# Minibinder mutations against a bacterial DUF86 domain-containing protein

Target sequence: MKRIYSDYLNDIIAEIDLIFDFCKEIKNASEFLNDKKTVRATIRSLKIIGEAVKKLPKEITDNYPEIPWRSIAGMRDILIHEYFGVNMNLVWNTIQKELLPLRTAAQKIIDD

Starting binder sequence: SNKDDEKFLEIVSSTLAYQKNLAIDLSYAIEEGASEEEINEIIALMILSAKDLIKFIVNFKIKKAKDAQ

Predicted starting complex, target first:
Amino acid sequence: MKRIYSDYLNDIIAEIDLIFDFCKEIKNASEFLNDKKTVRATIRSLKIIGEAVKKLPKEITDNYPEIPWRSIAGMRDILIHEYFGVNMNLVWNTIQKELLPLRTAAQKIIDD
Amino acid sequence: SNKDDEKFLEIVSSTLAYQKNLAIDLSYAIEEGASEEEINEIIALMILSAKDLIKFIVNFKIKKAKDAQ
């Protein structure tokens, strides 16, 4: 019925799963930063996630106030300015702490 | 150089805008009654971003001081 944002939610889940796969053998932020192929792939996926989050209705995201929707959406903007360090600890922390809760929320929204 | 200064300002500005988004997310989480643990996760992101930005600024000032010699 309301399927327009279902595609965005599926994109969010799919891109999070790709990031987890890209990073599954990386142990820390230093290893992440030094794996340039993985960094570039992860940045591309975070841009897709950020754009999809921007498309979600406020009425939906308001039900999940524990998710930092605005900072996730804005992460794309800081990633286009820096390839080599200043924000990569932040990217690594986002991967480790924020993406799984986001995935869970997206899945719950789809299942409703 | 002028290009280094322009890049520096772009990175600082973008990082501050990101920190503003975190502050808005924090305010909303508090207003909507998110758990202490969930709120602390947003605060941890704010602290991490601030530390990285301070380090970046300090390193840029050191570089500028060396270039002036």
């Amino acid at each position: 019925m309301k399927r327009i944002y279902s595609d965005y939610l599926n994109d969010i889940i799919a891109e999070i799963d790709l990031i987890f796969d890209f990073c599954k053998e990386i142990k820390n932020a230093s290893e992440f930063l030094n794996d340039k192929k993985t960094v570039r792939a992860t940045i591309r996926s975070l841009k897709i996630i950020g754009e999809a989050v921007k498309k979600l209705p406020k009425e939906i995201t308001d039900n999940y106030p524990e998710i930092p929707w605005r900072s996730i959406a804005g992460m794309r903007d800081i990633l286009i300015h820096e390839y080599f360090g200043v924000n990569m600890n932040l990217v690594w922390n986002t991967i480790q702490k924020e993406l799984l809760p986001l995935r869970t929320a997206a899945q719950k929204i789809i299942d409703d | 150089s002028n290009k280094d200064d322009e890049k520096f300002l772009e990175i600082v500005s973008s990082t501050l805008a990101y920190q503003k988004n975190l502050a808005i997310d924090l305010s909303y989480a508090i207003e909507e009654g998110a758990s202490e643990e969930e709120i602390n996760e947003i605060i941890a992101l704010m602290i991490l971003s601030a530390k990285d930005l301070i380090k970046f600024i300090v390193n840029f000032k050191i570089k500028k001081a060396k270039d002036a010699q």

All structures and outcomes here are computed predictions, not laboratory measurements.

## E32K

What happens when E32K reverses a charge on the binder's first helix?

Prediction: The mutation is predicted to improve binding. The starting design cannot be placed on the target with confidence, whereas the mutant can, with K32 resting against target P65. Since P65 lies between the target's acidic D62 and E66 in sequence, lysine may suit the area better than glutamate. This mutant becomes the reference, the best design so far, on which further mutations are made and judged.

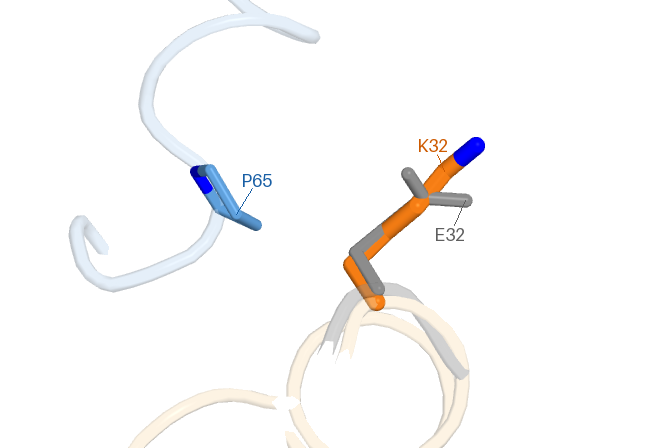
E32K beside target P65, with the old side chain gray, the new one orange and the target blue. Each close-up shows one of several predicted models, with close polar atoms joined by dashes; the text follows the consensus of the predictions, so the two can differ.

## D52N

Does D52N, which removes a charge from the second helix, make a difference?

Prediction: It is predicted to be neutral. Binder D52 touches target V86 and hydrogen bonds to the backbone and side chain of target N89, while N52 bonds to target N87 and N89. One polar arrangement seems to substitute for the other. The reference keeps D52.

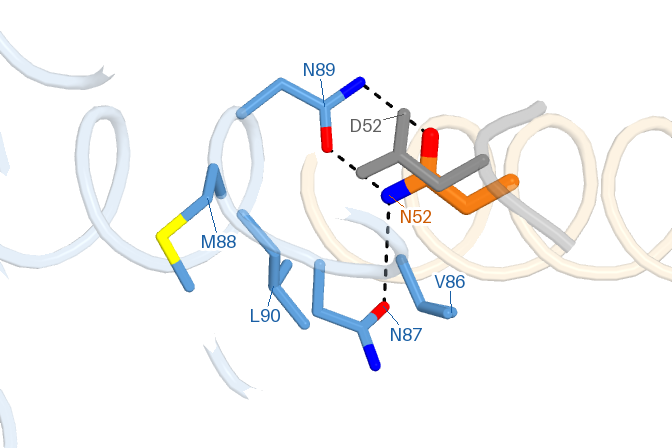
D52N with target V86, N87, M88, N89 and L90.

## A29L/K55S

How does the binder fare with A29L in the first helix and K55S in the second?

Prediction: Together they are predicted to impair binding. In the reference, A29 grazes target P65 and K55 grazes target N89, but the mutant has no reliable placement. Leucine might crowd the interface, though neither mutation can be blamed individually. Both are dropped.

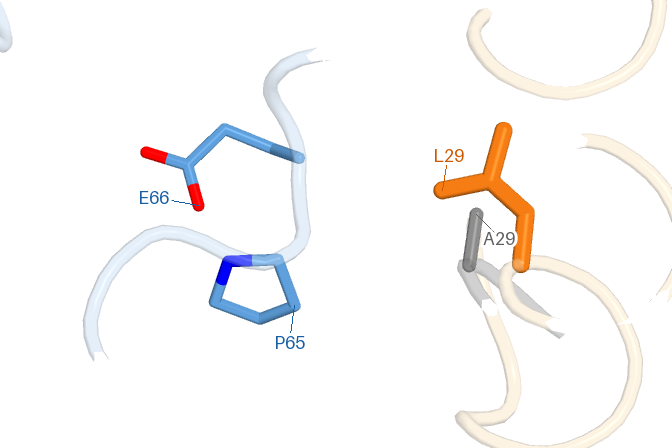
A29L near target P65 and E66.

## I24E

What if I24E puts an acid in place of a hydrophobic residue on the first helix?

Prediction: This change is predicted to be beneficial. Binder I24 lies against target R70, which E24 only brushes, and binder N21 gains contact with target S71 as L22 loses a backbone hydrogen bond to it. Attraction to the positive arginine may outweigh the lost packing, although no salt bridge appears. E24 joins the reference.

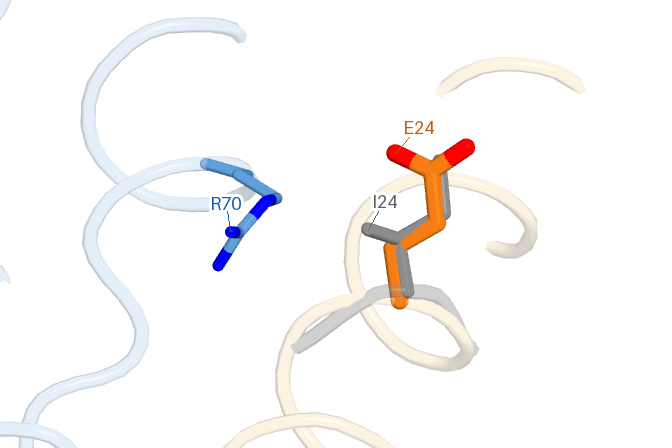
I24E next to target R70.

## E10Y

What does an aromatic ring do early in the first helix, as in E10Y?

Prediction: The ring is predicted to be harmful. Binder E10 lightly touches target H81, while Y10 skims target D77 and I80. Such faint contacts do not explain the result. E10 stays.

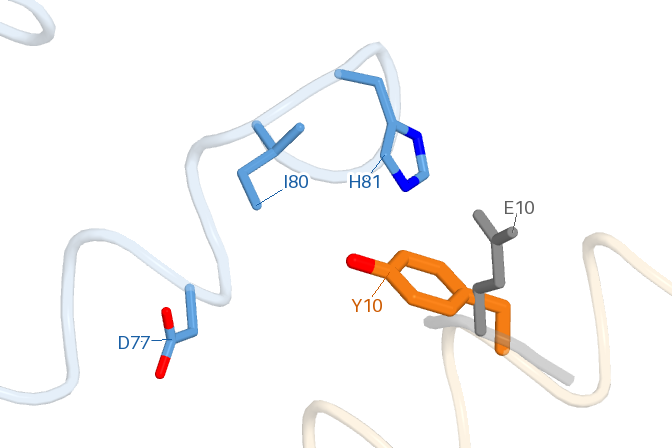
E10Y with target D77, I80 and H81.

## A17K/E41S

What comes of pairing A17K in the first helix with E41S in the second?

Prediction: The pair is predicted to stabilize the complex. Binder E41 sits close to another negative charge, target E98, whereas S41 hydrogen bonds to it. Binder A17 has no consistent partner, and K17 just reaches target D77. Both mutations plausibly suit these acidic sites, but their contributions cannot be separated. Both are carried forward.

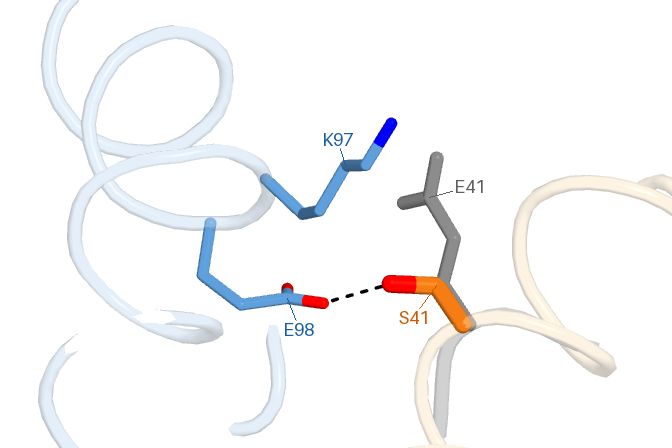
E41S beside target K97 and E98.

## D25N

How does D25N, a swap of acid for amide in the first helix, turn out?

Prediction: It is predicted to impair binding severely. Binder D25 nestles against target P68 and R70, forms a salt bridge with R70, and hydrogen bonds to the backbones of R70 and S71 and the S71 side chain. The mutant loses any dependable binding mode. Asparagine is similar in size, so the network probably needs the charge and both acceptor oxygens of aspartate. D25 remains.

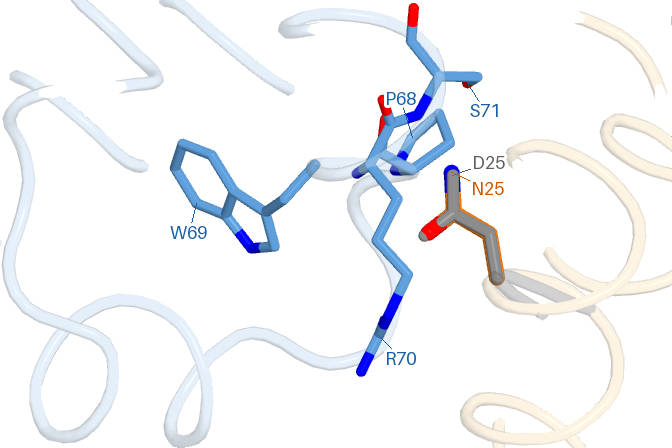
D25N laid onto the earlier design's pose, with target P68, W69, R70 and S71.

## D25Y/Y28K

What follows when the first helix carries D25Y/Y28K?

Prediction: This mutant is predicted to be strongly deleterious. It gives up both the D25 network at target R70 and S71 and the Y28 ring that lies on target D62 and P65, and it cannot be positioned confidently. A bulky, uncharged tyrosine is unlikely to replace aspartate, though Y28K may share the blame. Neither is kept.

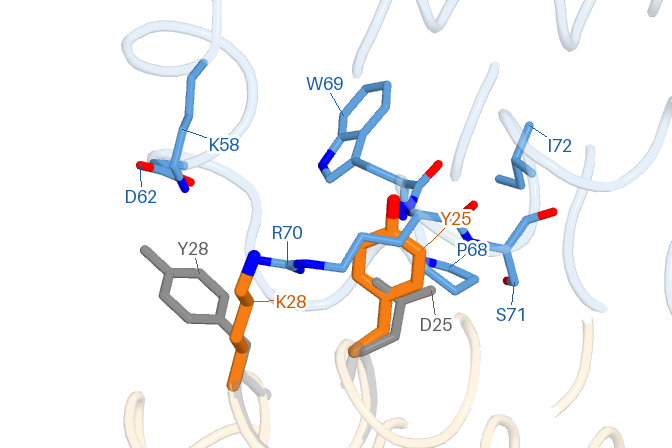
D25Y/Y28K laid onto the earlier design's pose, with target residues including D62, P68, R70 and S71.

## K7F/D25E

And what about K7F/D25E, also in the first helix?

Prediction: The combination is predicted to destabilize the complex greatly. In the reference, K7 contacts target F84 and D25 holds target R70 and S71; for the mutant, no trustworthy arrangement emerges. Glutamate keeps the charge but is one carbon longer, which suggests that reach matters too. K7F could also contribute. The reference is unchanged.

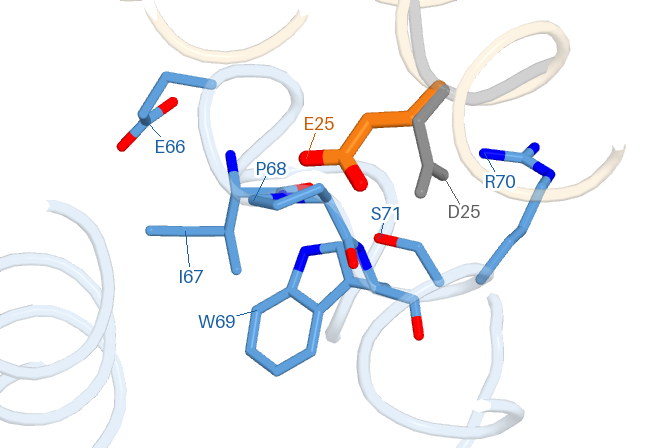
D25E laid onto the earlier design's pose, with target residues E66 through S71.

## E38A

What is the effect of trimming a glutamate from the second helix with E38A?

Prediction: Binding is predicted to improve. Binder E38 presses against the like-charged target E66, and alanine keeps that contact without the charge, presumably relieving repulsion. Elsewhere, binder Y28 gains a hydrogen bond to the backbone of target D62, while binder S14 loses contact with target D77. This mutant is the new reference.

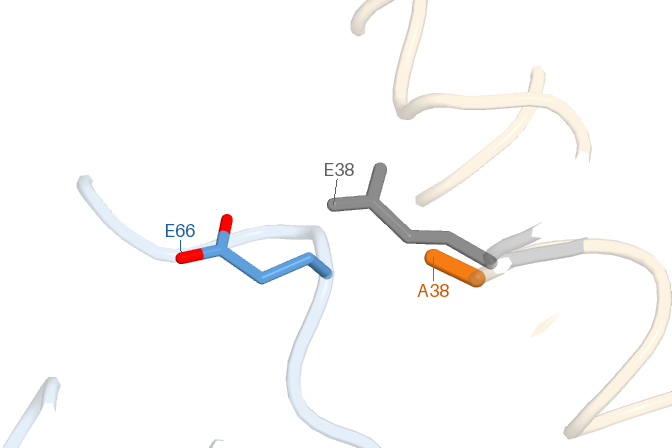
E38A beside target E66.

## T15W

How does the first helix respond to a much larger residue in T15W?

Prediction: Tryptophan is predicted to be deleterious. Binder T15 only skims target I78 and N87, whereas W15 lies against both and against target V86. The added contact does not account for the outcome, though the ring may be awkward to accommodate. T15 is retained.

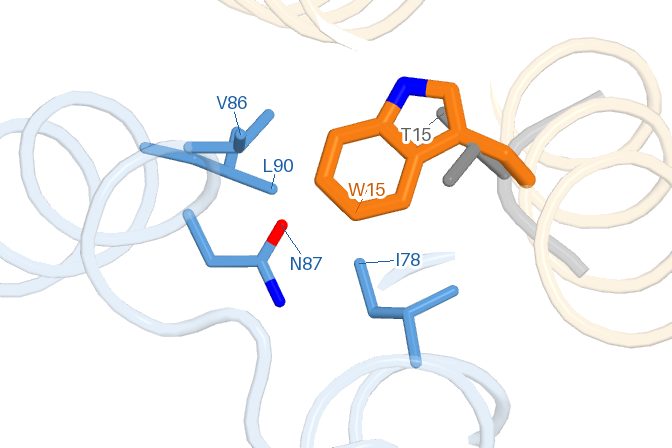
T15W with target I78, V86, N87 and L90.

## I11V

Does it matter if I11V shortens a side chain in the first helix?

Prediction: The mutation is predicted to be harmless, with no clear gain. Binder V11 preserves the contact that I11 makes with target H81 and also meets target V86. Either branched hydrophobic residue seems adequate, and the reference keeps I11.

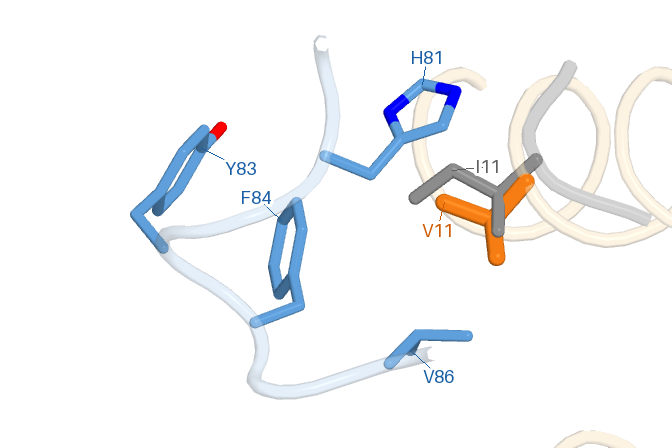
I11V among target H81, Y83, F84 and V86.

## E10R

What does the charge reversal E10R do in the first helix?

Prediction: Binding is predicted to stay about the same. Binder E10 now rests on target H81, which R10 touches more lightly. Charge seems unimportant here, and flexible polar residues may simply fit better than the tyrosine tried earlier. The mutation is not adopted.

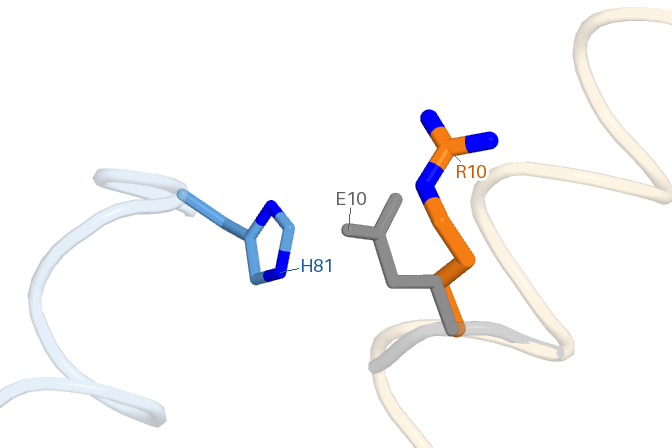
E10R next to target H81.

## Y18T

What results from Y18T, in the middle of the first helix?

Prediction: Threonine is predicted to impair binding. The binder's Y18 ring sits against target S71, M75, I78 and L90, while T18 scarcely reaches L90. The shorter side chain probably leaves this largely hydrophobic patch poorly covered. Binder N21 also loses its hydrogen bond to the backbone of target R70. Y18 stays.

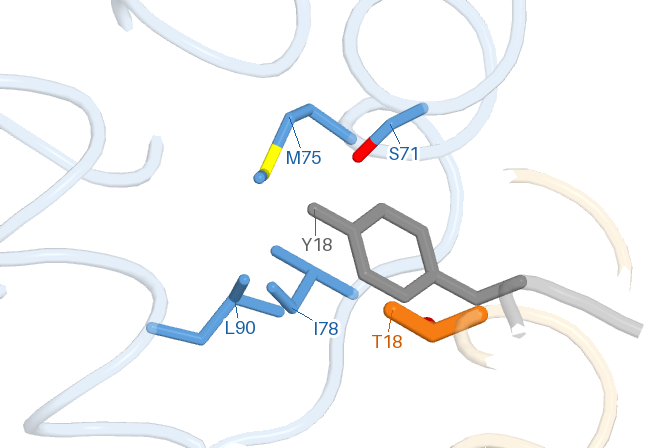
Y18T with target S71, M75, I78 and L90.

## N21F/L22A

How do the neighbouring first-helix mutations N21F/L22A perform?

Prediction: They are predicted to be helpful. Binder N21 touches target R70 and S71 and hydrogen bonds to the R70 backbone, whereas F21 lies over target R70 and G74. Binder L22 leans on target S71, while A22 hydrogen bonds to it through its own backbone. Glycine may leave room for the ring, and alanine may ease the helix's approach, but neither mutation is tested alone. Both enter the reference.

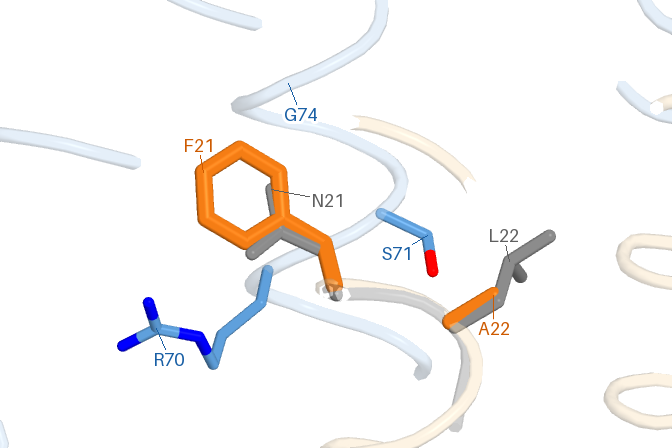
N21F/L22A with target R70, S71 and G74.

## Y18A

What happens when Y18A leaves a methyl group at this first-helix position?

Prediction: The mutation is predicted to be very harmful. Where Y18 fits against target S71, M75, I78 and L90, A18 makes only glancing contact with I78 and L90. As with threonine, lost packing is the likely cause, and the larger penalty fits the smaller side chain. The reference keeps Y18.

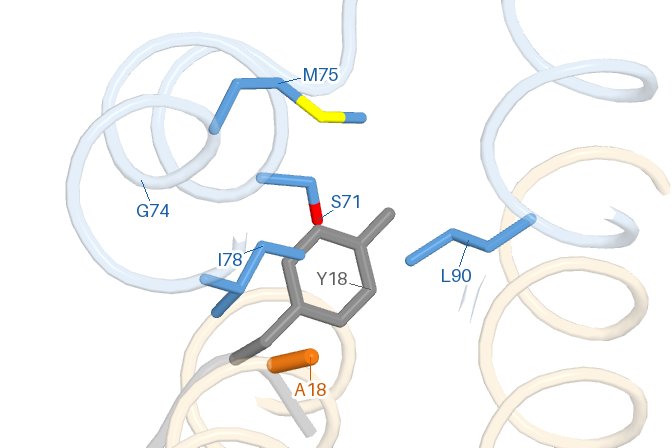
Y18A with target S71, G74, M75, I78 and L90.

## A17K/N21F/L22A/I24E/E32K/E38A/E41S

The design carrying these mutations ranks best overall and is predicted to bind far better than the start.

Its sequence: SNKDDEKFLEIVSSTLKYQKFAAEDLSYAIEKGASEEAINSIIALMILSAKDLIKFIVNFKIKKAKDAQ

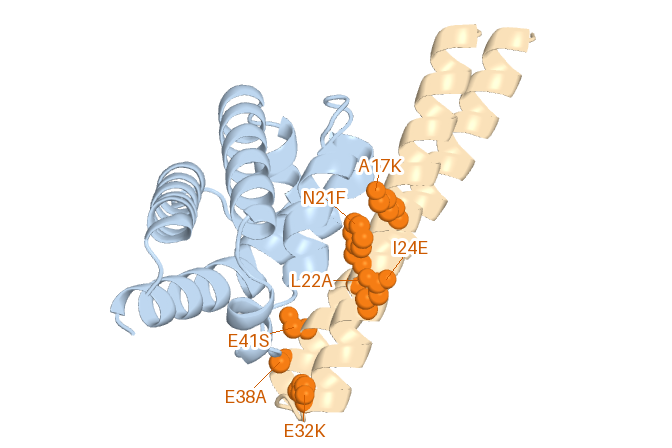
The final complex, with the target pale blue, the binder pale orange and side chains that differ from the start as orange spheres.

## What does this target want from a binder?

On the binder's first helix, the predictions favor aspartate at position 25 to hydrogen bond with target R70 and S71, and a large ring such as tyrosine at 18 to cover target M75, I78 and L90. They also favor F21 paired with a small A22, glutamate at 24 near target R70, and lysine at 32, which joins Y28 on target P65.

On the second helix, they favor small, uncharged residues facing the target's acids: A38 at target E66 and S41, tested only alongside K17, at target E98. Binder position 52 accepts aspartate or asparagine as a partner for target N89.

The predictions argue against replacing binder D25, shrinking Y18 or setting acids opposite the target's glutamates. They also disfavor tyrosine at position 10 and tryptophan at 15, even though the latter touches more of the target.